Stepwise redesign of a nanobody against a winged helix-turn-helix domain

The target was a winged helix-turn-helix domain-containing protein from unclassified Parabacteroides, and the sequence used may be only one domain of it. Folds of this type are often found in DNA-binding proteins. The structures and the binding effects described here were all computed; none was measured at the bench.

Target sequence: MLTHEIGSNAGDVYTLLSQKGRLSIRKIGELTYKQESVIFLSLGWLLRENKIKITEQNGELVSEISYTTSDMYY

The binder was a nanobody, a single antibody domain that meets its target through three loops, CDR1, CDR2 and CDR3. Residues are numbered sequentially along each chain.

Starting nanobody: QVQLVESGGGLAKPGGSLRLSCVATGTFFIPLIMGWYRQAPGKDRELVAEIDIPGITNYADSVKGRFTISRDDAKNAVYLQMSDLKSEDTAVYYCNINALVKVGTEFEVYDYWGQGTRVTVSS

Modelled complex:
């Protein structure tokens, strides 16, 4: 259960971030209808894969796609 | 920084019960997956049970039906209720927490391990 469901939910969150840019946890929940716990697990998965970064803004956690120097070359 | 404090190990007879506890403390962290591993003398460390933040559990085949994992997110704690203990359950039990942790201005995911609590099951 953990691996399969985490991967699918993480993919949904990643796709949303690629489409919308930087989003707070609350906004991800509003747009995906996922529970906050599922969102946190998904973000943890994406962080471990080095696909996103998470920062704190105004007391909220915000997530965005993380680009490397190689990603900046077209 | 996250620190883990384990308790509840000790000596039990076959068929007996023990409850292990692990409490995580630190600043700016969110436990994502919490679990228990064990290592018997001369063996590799193996997963016993884990529970993710939504509450989904995974158990080693050898403990299914006998052990129950739970978490209390208000206390940042994970518990292992061990019942119908057998001699093969003798091991050092380690708490493991995979957590989202603030490092500077960003968050990262790290694994943290307790120092272990000894469980001995003997007649």
């Amino acid at each position: 259960m953990l691996t399969h469901e985490i991967g699918s939910n993480a993919g949904d969150v990643y796709t949303l971030l690629s489409q919308k840019g930087r989003l707070s946890i609350r906004k991800i929940g509003e747009l995906t209808y996922k529970q906050e716990s599922v969102i946190f697990l998904s973000l943890g998965w994406l962080l471990r894969e080095n696909k996103i970064k998470i920062t704190e803004q105004n007391g909220e956690l915000v997530s965005e796609i993380s680009y490397t120097t190689s990603d900046m070359y077209y | 920084q996250v620190q883990l404090v384990e308790s509840g190990g000790g000596l039990a007879k076959p068929g007996g019960s023990l409850r292990l506890s692990c409490v995580a403390t630190g600043t700016f962290f969110i436990p994502l997956i919490m679990g228990w591993y064990r290592q018997a003398p001369g063996k590799d460390r193996e997963l016993v049970a884990e529970i993710d933040i939504p509450g989904i559990t995974n158990y080693a085949d050898s403990v299914k039906g006998r052990f129950t994992i739970s978490r209390d997110d208000a206390k940042n704690a994970v518990y292992l209720q061990m019942s119908d203990l057998k001699s093969e359950d003798t091991a050092v039990y380690y708490c493991n927490i995979n957590a989202l942790v603030k490092v500077g201005t960003e968050f990262e995911v790290y694994d943290y391990w307790g120092q272990g609590t000894r469980v001995t099951v003997s007649s």

The site on the target had two parts. The helices offered a mostly greasy surface made by L2, F40, L41, G44 and L47, with the small polar S37 at its edge and the charged E5 and R48 nearby. The strands offered K53, I54, T55 and E56, with L61 close by. In the starting model, I30 and L32 of CDR1 lay against F40, and I33 against L41. In CDR2, I53 and P54 covered S37 and L41, while E50, D52 and I56 were near L2. In CDR3, L100 met F40, V109 met G44 and L47, K102 formed a salt bridge with E56, and F107 sat on I54 and L61 while its backbone hydrogen-bonded to the backbone of I54. This design was the first baseline, and each step below was compared with the best design up to that point.

Step 1 combined N58->S in CDR2 with K102->R and V109->I in CDR3. The set was predicted to be tolerated, ranking level with the baseline, which was kept. N58 had only grazed the target's L2, and S58 lost even that. R102 preserved the salt bridge with E56, and I109 still covered G44 and L47. The likely reason for the even result is that charge at 102 and greasy character at 109 were both conserved.

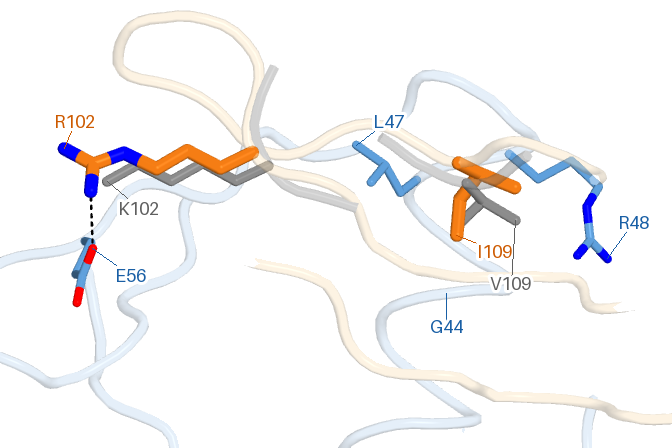
Close-up of V109->I and K102->R, with the old side chains in gray, the new ones in orange and the target's G44, L47, R48 and E56 in blue. Here and below, any dashes link polar atoms that lie close in one sampled model; some don't hold up in repeat predictions, and the text doesn't count them.

Step 2 placed F107->G, E108->K and V109->I together in CDR3. The variant ranked far worse in silico, and the baseline stayed. F107 had covered the target's I54 and L61, E108 had only a slight contact with L47, and V109 lay on G44 and L47. The model gave no reliable placement for the variant, so its new contacts cannot be read. Glycine has no side chain to cover I54 and L61, which may have contributed, but E108->K reversed a charge in the same step and the two effects cannot be separated.

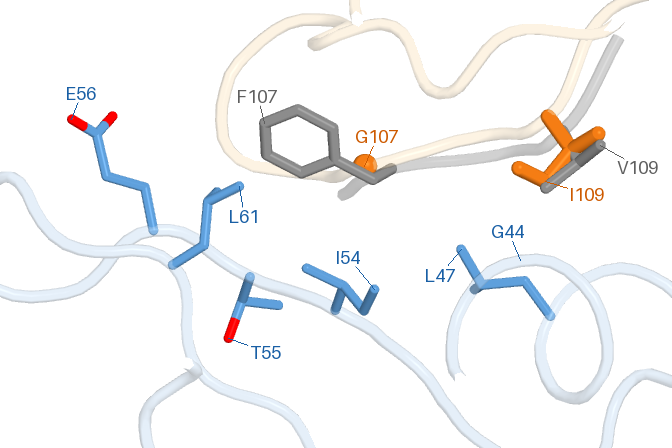
Close-up of F107->G and V109->I near the target's G44, L47, I54, T55, E56 and L61.

Step 3 made I30->L in CDR1, I56->L in CDR2 and L100->M in CDR3. The trio was predicted to bind more tightly than the baseline and replaced it. L30 kept the contact of I30 with the target's F40. L56 stayed on L2 but gave up M1. M100 reached L47 and I54 as well as F40, and the unchanged F29 now touched F40 and L61. Two contacts were lost, P54 with V38 and E106 with K53. The broader greasy contact around F40 plausibly helped, though the share of each mutation is unknown.

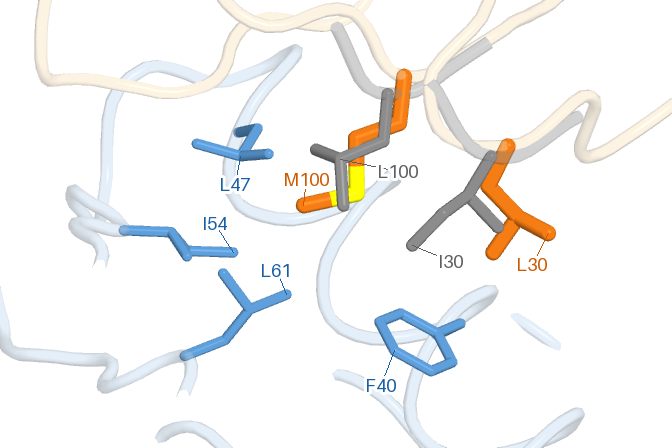
Close-up of L100->M and I30->L beside the target's F40, L47, I54 and L61.

Step 4 joined L32->W in CDR1 to E106->N and V109->P in CDR3. It was computed to be strongly unfavorable, and the baseline from step 3 was retained. L32 had rested on the target's F40, E106 had lightly touched K53, I54 and T55, and V109 had covered G44 and L47. No trustworthy pose came out for the variant. Tryptophan is much bulkier than leucine and proline restricts the backbone, so either could have disturbed the fit; the step does not show which did.

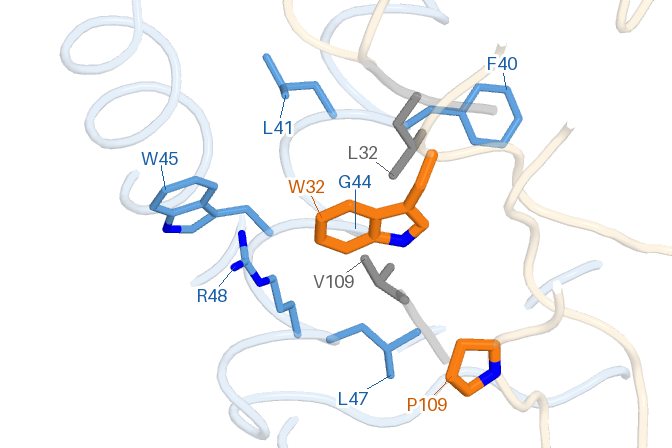
Close-up of L32->W and V109->P with the target's F40, L41, G44, W45, L47 and R48.

Step 5 tested L30->S in CDR1 alone. This mutation was predicted to weaken binding, and the baseline did not change. L30 had lain against the target's F40, whereas S30 held no lasting contact with the target. Because nothing else was altered, the result can be assigned to this position: a small polar side chain probably could not replace the greasy contact with the aromatic ring of F40.

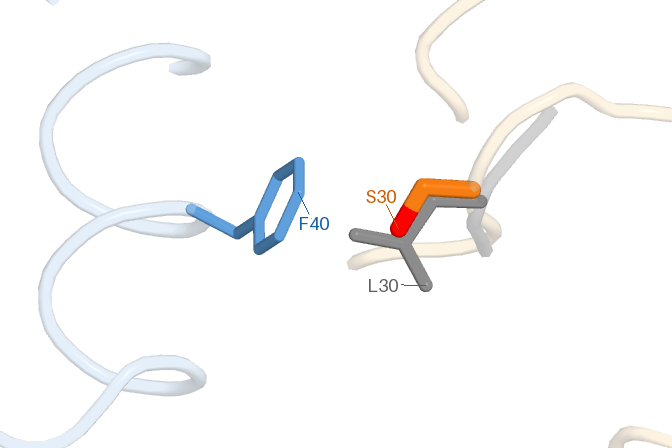
Close-up of L30->S next to the target's F40.

Step 6 brought together F29->Y and L32->I in CDR1 and L56->G in CDR2. The variant underperformed the baseline in silico and was not carried forward. Y29 kept L61 of the target but lost F40, I32 moved from F40 to L41, and G56 only brushed L2, where L56 had made a fuller contact. The common thread was less greasy contact, notably at F40, which is a reasonable explanation for the group but does not single out one mutation.

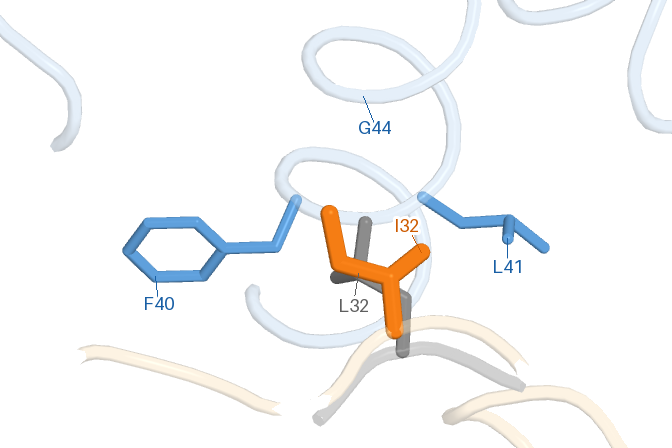
Close-up of L32->I near the target's F40, L41 and G44.

Step 7 tried F107->Y in CDR3 by itself. It was computed to be neutral, about equal to the baseline, which remained in place. Y107 kept the backbone hydrogen bond with the target's I54 and the side-chain contacts with I54 and L61, losing only T55. N58 also gained a contact with M1. Both side chains are aromatic and similar in size, which probably explains why the exchange made so little difference.

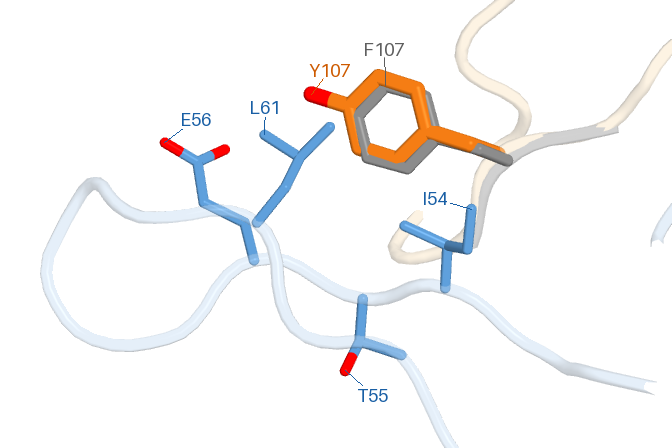
Close-up of F107->Y with the target's I54, T55, E56 and L61.

Step 8 combined F29->L in CDR1, I53->Q in CDR2 and V109->E in CDR3. The combination was predicted to be severely damaging, and the baseline was kept. F29 had touched the target's F40 and L61, I53 had covered S37 and L41, and V109 had covered G44 and L47. The variant had no dependable predicted pose. Two greasy side chains had become polar or charged where the target is largely greasy, a likely cause, although the three changes were never separated.

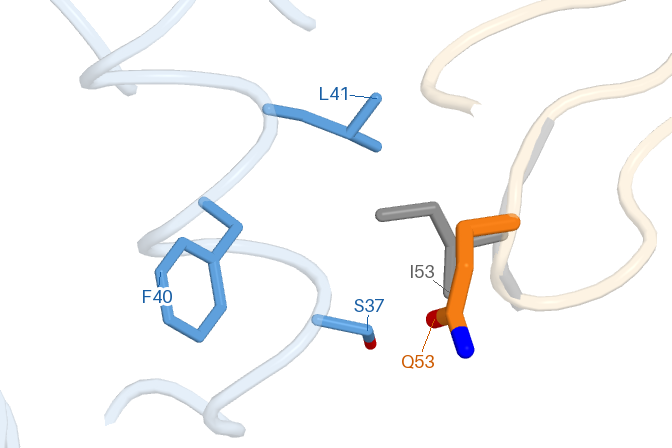
Close-up of I53->Q, with the variant laid onto the earlier design's pose, near the target's S37, F40 and L41.

Step 9 made E50->F in CDR2 along with F107->W and D111->E in CDR3. It ranked far worse than the baseline, which stayed. E50 had lain by the target's L2, F107 had covered I54, T55 and L61, and D111 had formed a salt bridge with R48. The modelled complex was too uncertain to show what replaced them. D111->E kept the negative charge, so the added bulk at 50 and 107 is the more natural suspect, but that remains an inference.

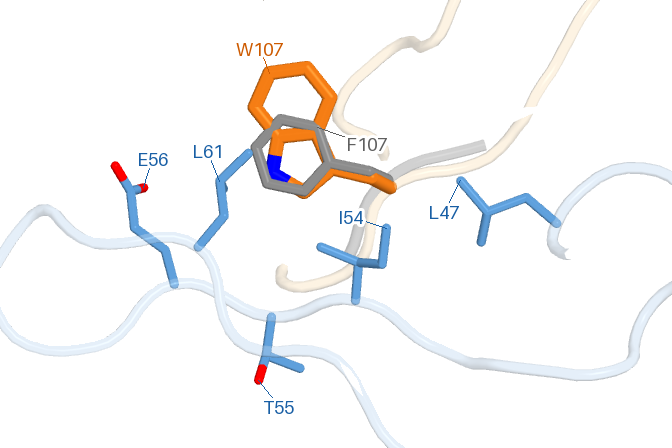
Close-up of F107->W with the target's L47, I54, T55, E56 and L61.

Step 10 changed I53->L in CDR2 and nothing else. The mutation was predicted to be advantageous, and the variant became the new baseline. I53 had touched the target's S37 and L41, while L53 itself kept only S37. Around it, however, L32 gained L41 and P54 regained V38. The two side chains are equally greasy and differ only in shape, so a slightly better fit among neighboring residues is possible, but the contacts do not firmly explain the gain.

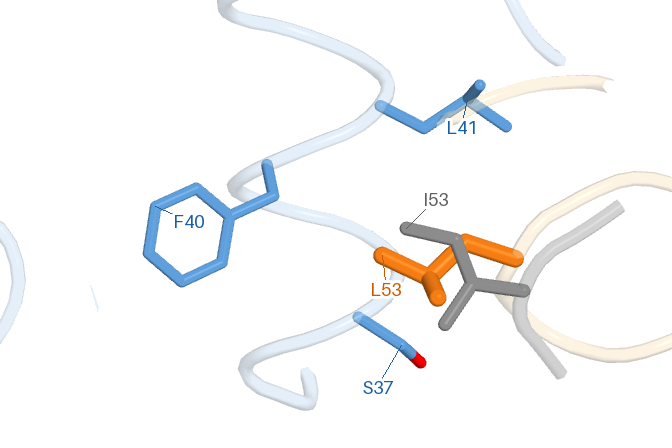
Close-up of I53->L beside the target's S37, F40 and L41.

Step 11 returned to CDR1 with L30->G alone. The variant was predicted to bind more weakly, and the baseline held. As with serine at this position, the contact between L30 and the target's F40 disappeared. Glycine offers no side chain to cover that ring, which fits the loss.

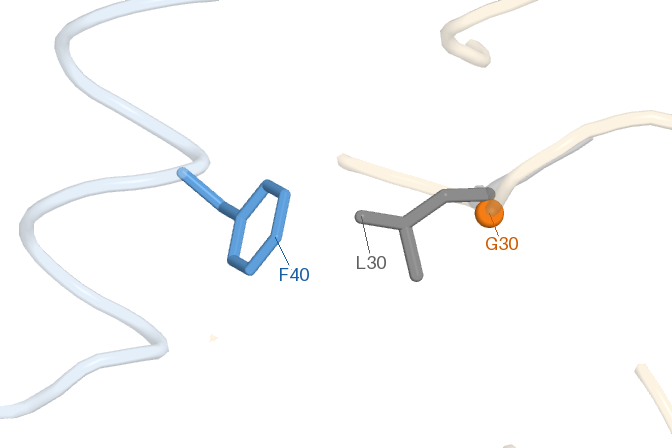
Close-up of L30->G next to the target's F40.

Step 12 grouped E50->D and L56->T in CDR2 with K102->Y in CDR3. This set was computed to be unfavorable and was set aside. D50 no longer reached the target's L2, T56 shifted from L2 to M1, and Y102 made no stable contact where K102 had bridged to E56. D52 also lost L2, and F107 lost T55. Tyrosine carries no positive charge to pair with E56, one probable cost among several.

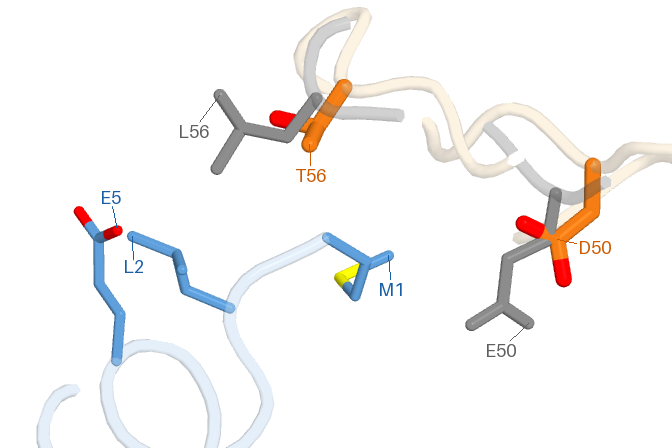
Close-up of L56->T and E50->D near the target's M1, L2 and E5.

Step 13 put P54->L and L56->I in CDR2 together with F107->Y in CDR3. The result was neutral in silico, and the baseline was unchanged. L54 covered the target's S37, V38 and L41 just as P54 had, I56 had a lighter hold on L2, and Y107 kept I54 and L61 as well as the backbone hydrogen bond. L53 gained L41, but L32 and I33 lost it. All three replacements preserved the general character of the side chain, which probably accounts for the balance.

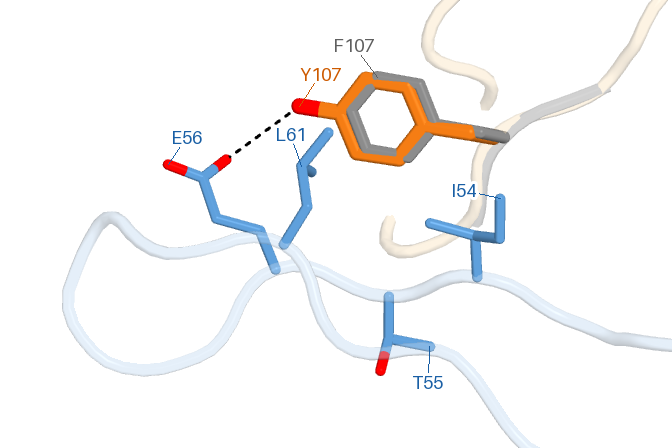
Close-up of F107->Y, from the set with P54->L and L56->I, with the target's I54, T55, E56 and L61.

Step 14 combined P31->F in CDR1, P54->A in CDR2 and F107->Y in CDR3. The variant outperformed the baseline in silico and took its place. F31, like P31, had no lasting contact with the target. A54 touched S37 and L41 only lightly and lost V38, while Y107 again kept I54, L61 and the backbone hydrogen bond. L53 gained L41 as I33 lost it. These contacts do not explain the improvement, and F107->Y had been neutral alone in step 7, so the source of the gain remains open.

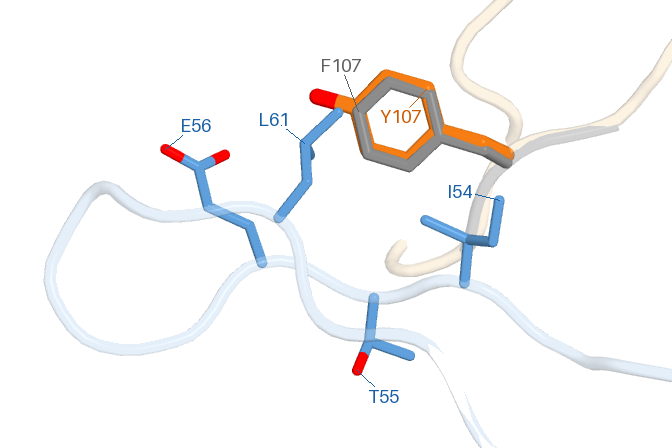
Close-up of F107->Y, from the set with P31->F and P54->A, with the target's I54, T55, E56 and L61.

Step 15 made L53->F in CDR2 and Y107->F and V109->A in CDR3. The set ranked worse than the baseline and was not adopted. F53 added F40 to the contacts with the target's S37 and L41, F107 regained T55, and A109 still touched G44 and L47. More contacts therefore did not mean a better prediction. Alanine is smaller than valine and may have filled the space by G44 and L47 less well, but the bulkier F53 could equally be responsible.

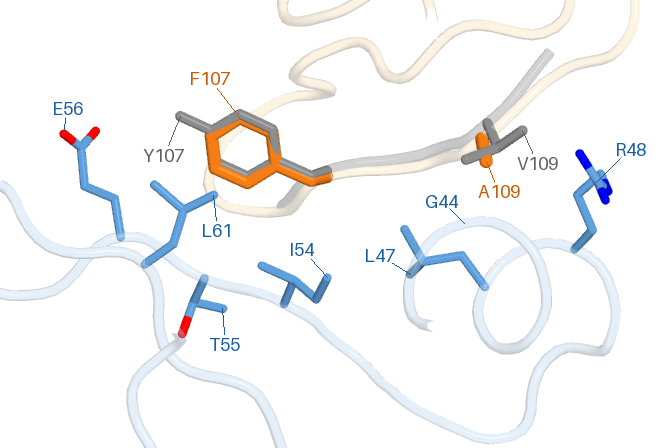
Close-up of Y107->F and V109->A with the target's G44, L47, R48, I54, T55, E56 and L61.

Step 16 joined N58->F in CDR2 to T105->R and Y107->S in CDR3. It was predicted to bind far more weakly, and the baseline remained. F58 added M1 to the contact with the target's L2, and R105 hydrogen-bonded to the backbone of E56 through both its side chain and its own backbone. S107 kept the backbone hydrogen bond with I54 but lost L61. Serine's small polar side chain is a plausible weak point, since the new contacts elsewhere did not compensate.

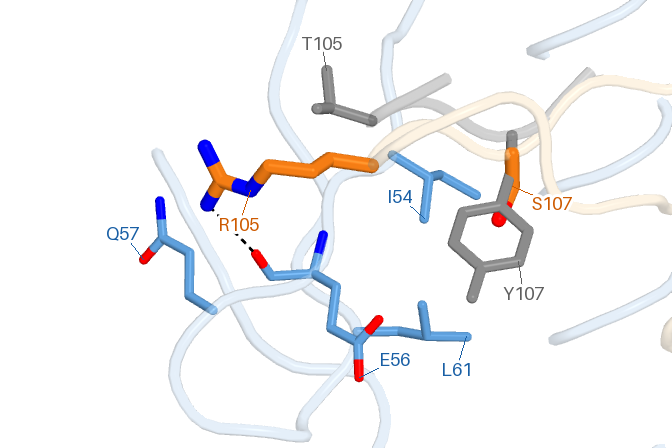
Close-up of Y107->S and T105->R near the target's I54, E56, Q57 and L61.

The best design overall was therefore the one from step 14, predicted to be far better than the starting nanobody, with a confidently modelled interface. It carried I30->L, P31->F, I53->L, P54->A, I56->L, L100->M and F107->Y.

Final nanobody: QVQLVESGGGLAKPGGSLRLSCVATGTFFLFLIMGWYRQAPGKDRELVAEIDLAGLTNYADSVKGRFTISRDDAKNAVYLQMSDLKSEDTAVYYCNINAMVKVGTEYEVYDYWGQGTRVTVSS

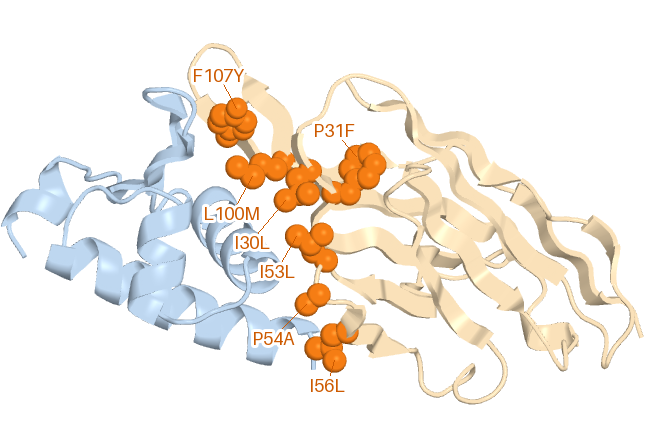
The whole final complex, with the target in pale blue, the binder in pale orange and the side chains that differ from the start as orange spheres.

Taken together, the predictions favored a binder that covers the target's greasy helical surface and also holds its strand. The clearest lesson is at position 30, where a greasy side chain is wanted against F40: serine and glycine each ranked worse alone. Position 53 favored leucine over isoleucine by S37 and L41, while glutamine and phenylalanine appeared only in losing sets. At 107, phenylalanine and tyrosine were interchangeable over I54 and L61; glycine, tryptophan and serine all came in sets that ranked far worse. The remaining lessons are less certain, because those mutations were tested only in groups. Position 109 seems to need valine or isoleucine by G44 and L47, and proline, glutamate and alanine are best avoided. Position 102 seems to need a positive charge for E56, met by lysine or arginine. Leucine or isoleucine suits position 56 near L2, and methionine at 100 was part of a favorable set. Keeping F29, L32 and E50 is the cautious choice, as every set that changed them ranked worse. Position 54 was more permissive, accepting leucine and alanine within their sets. Above all, the predictions advise against putting polar or very small side chains where the binder meets F40, and against counting added contacts as proof of a better design.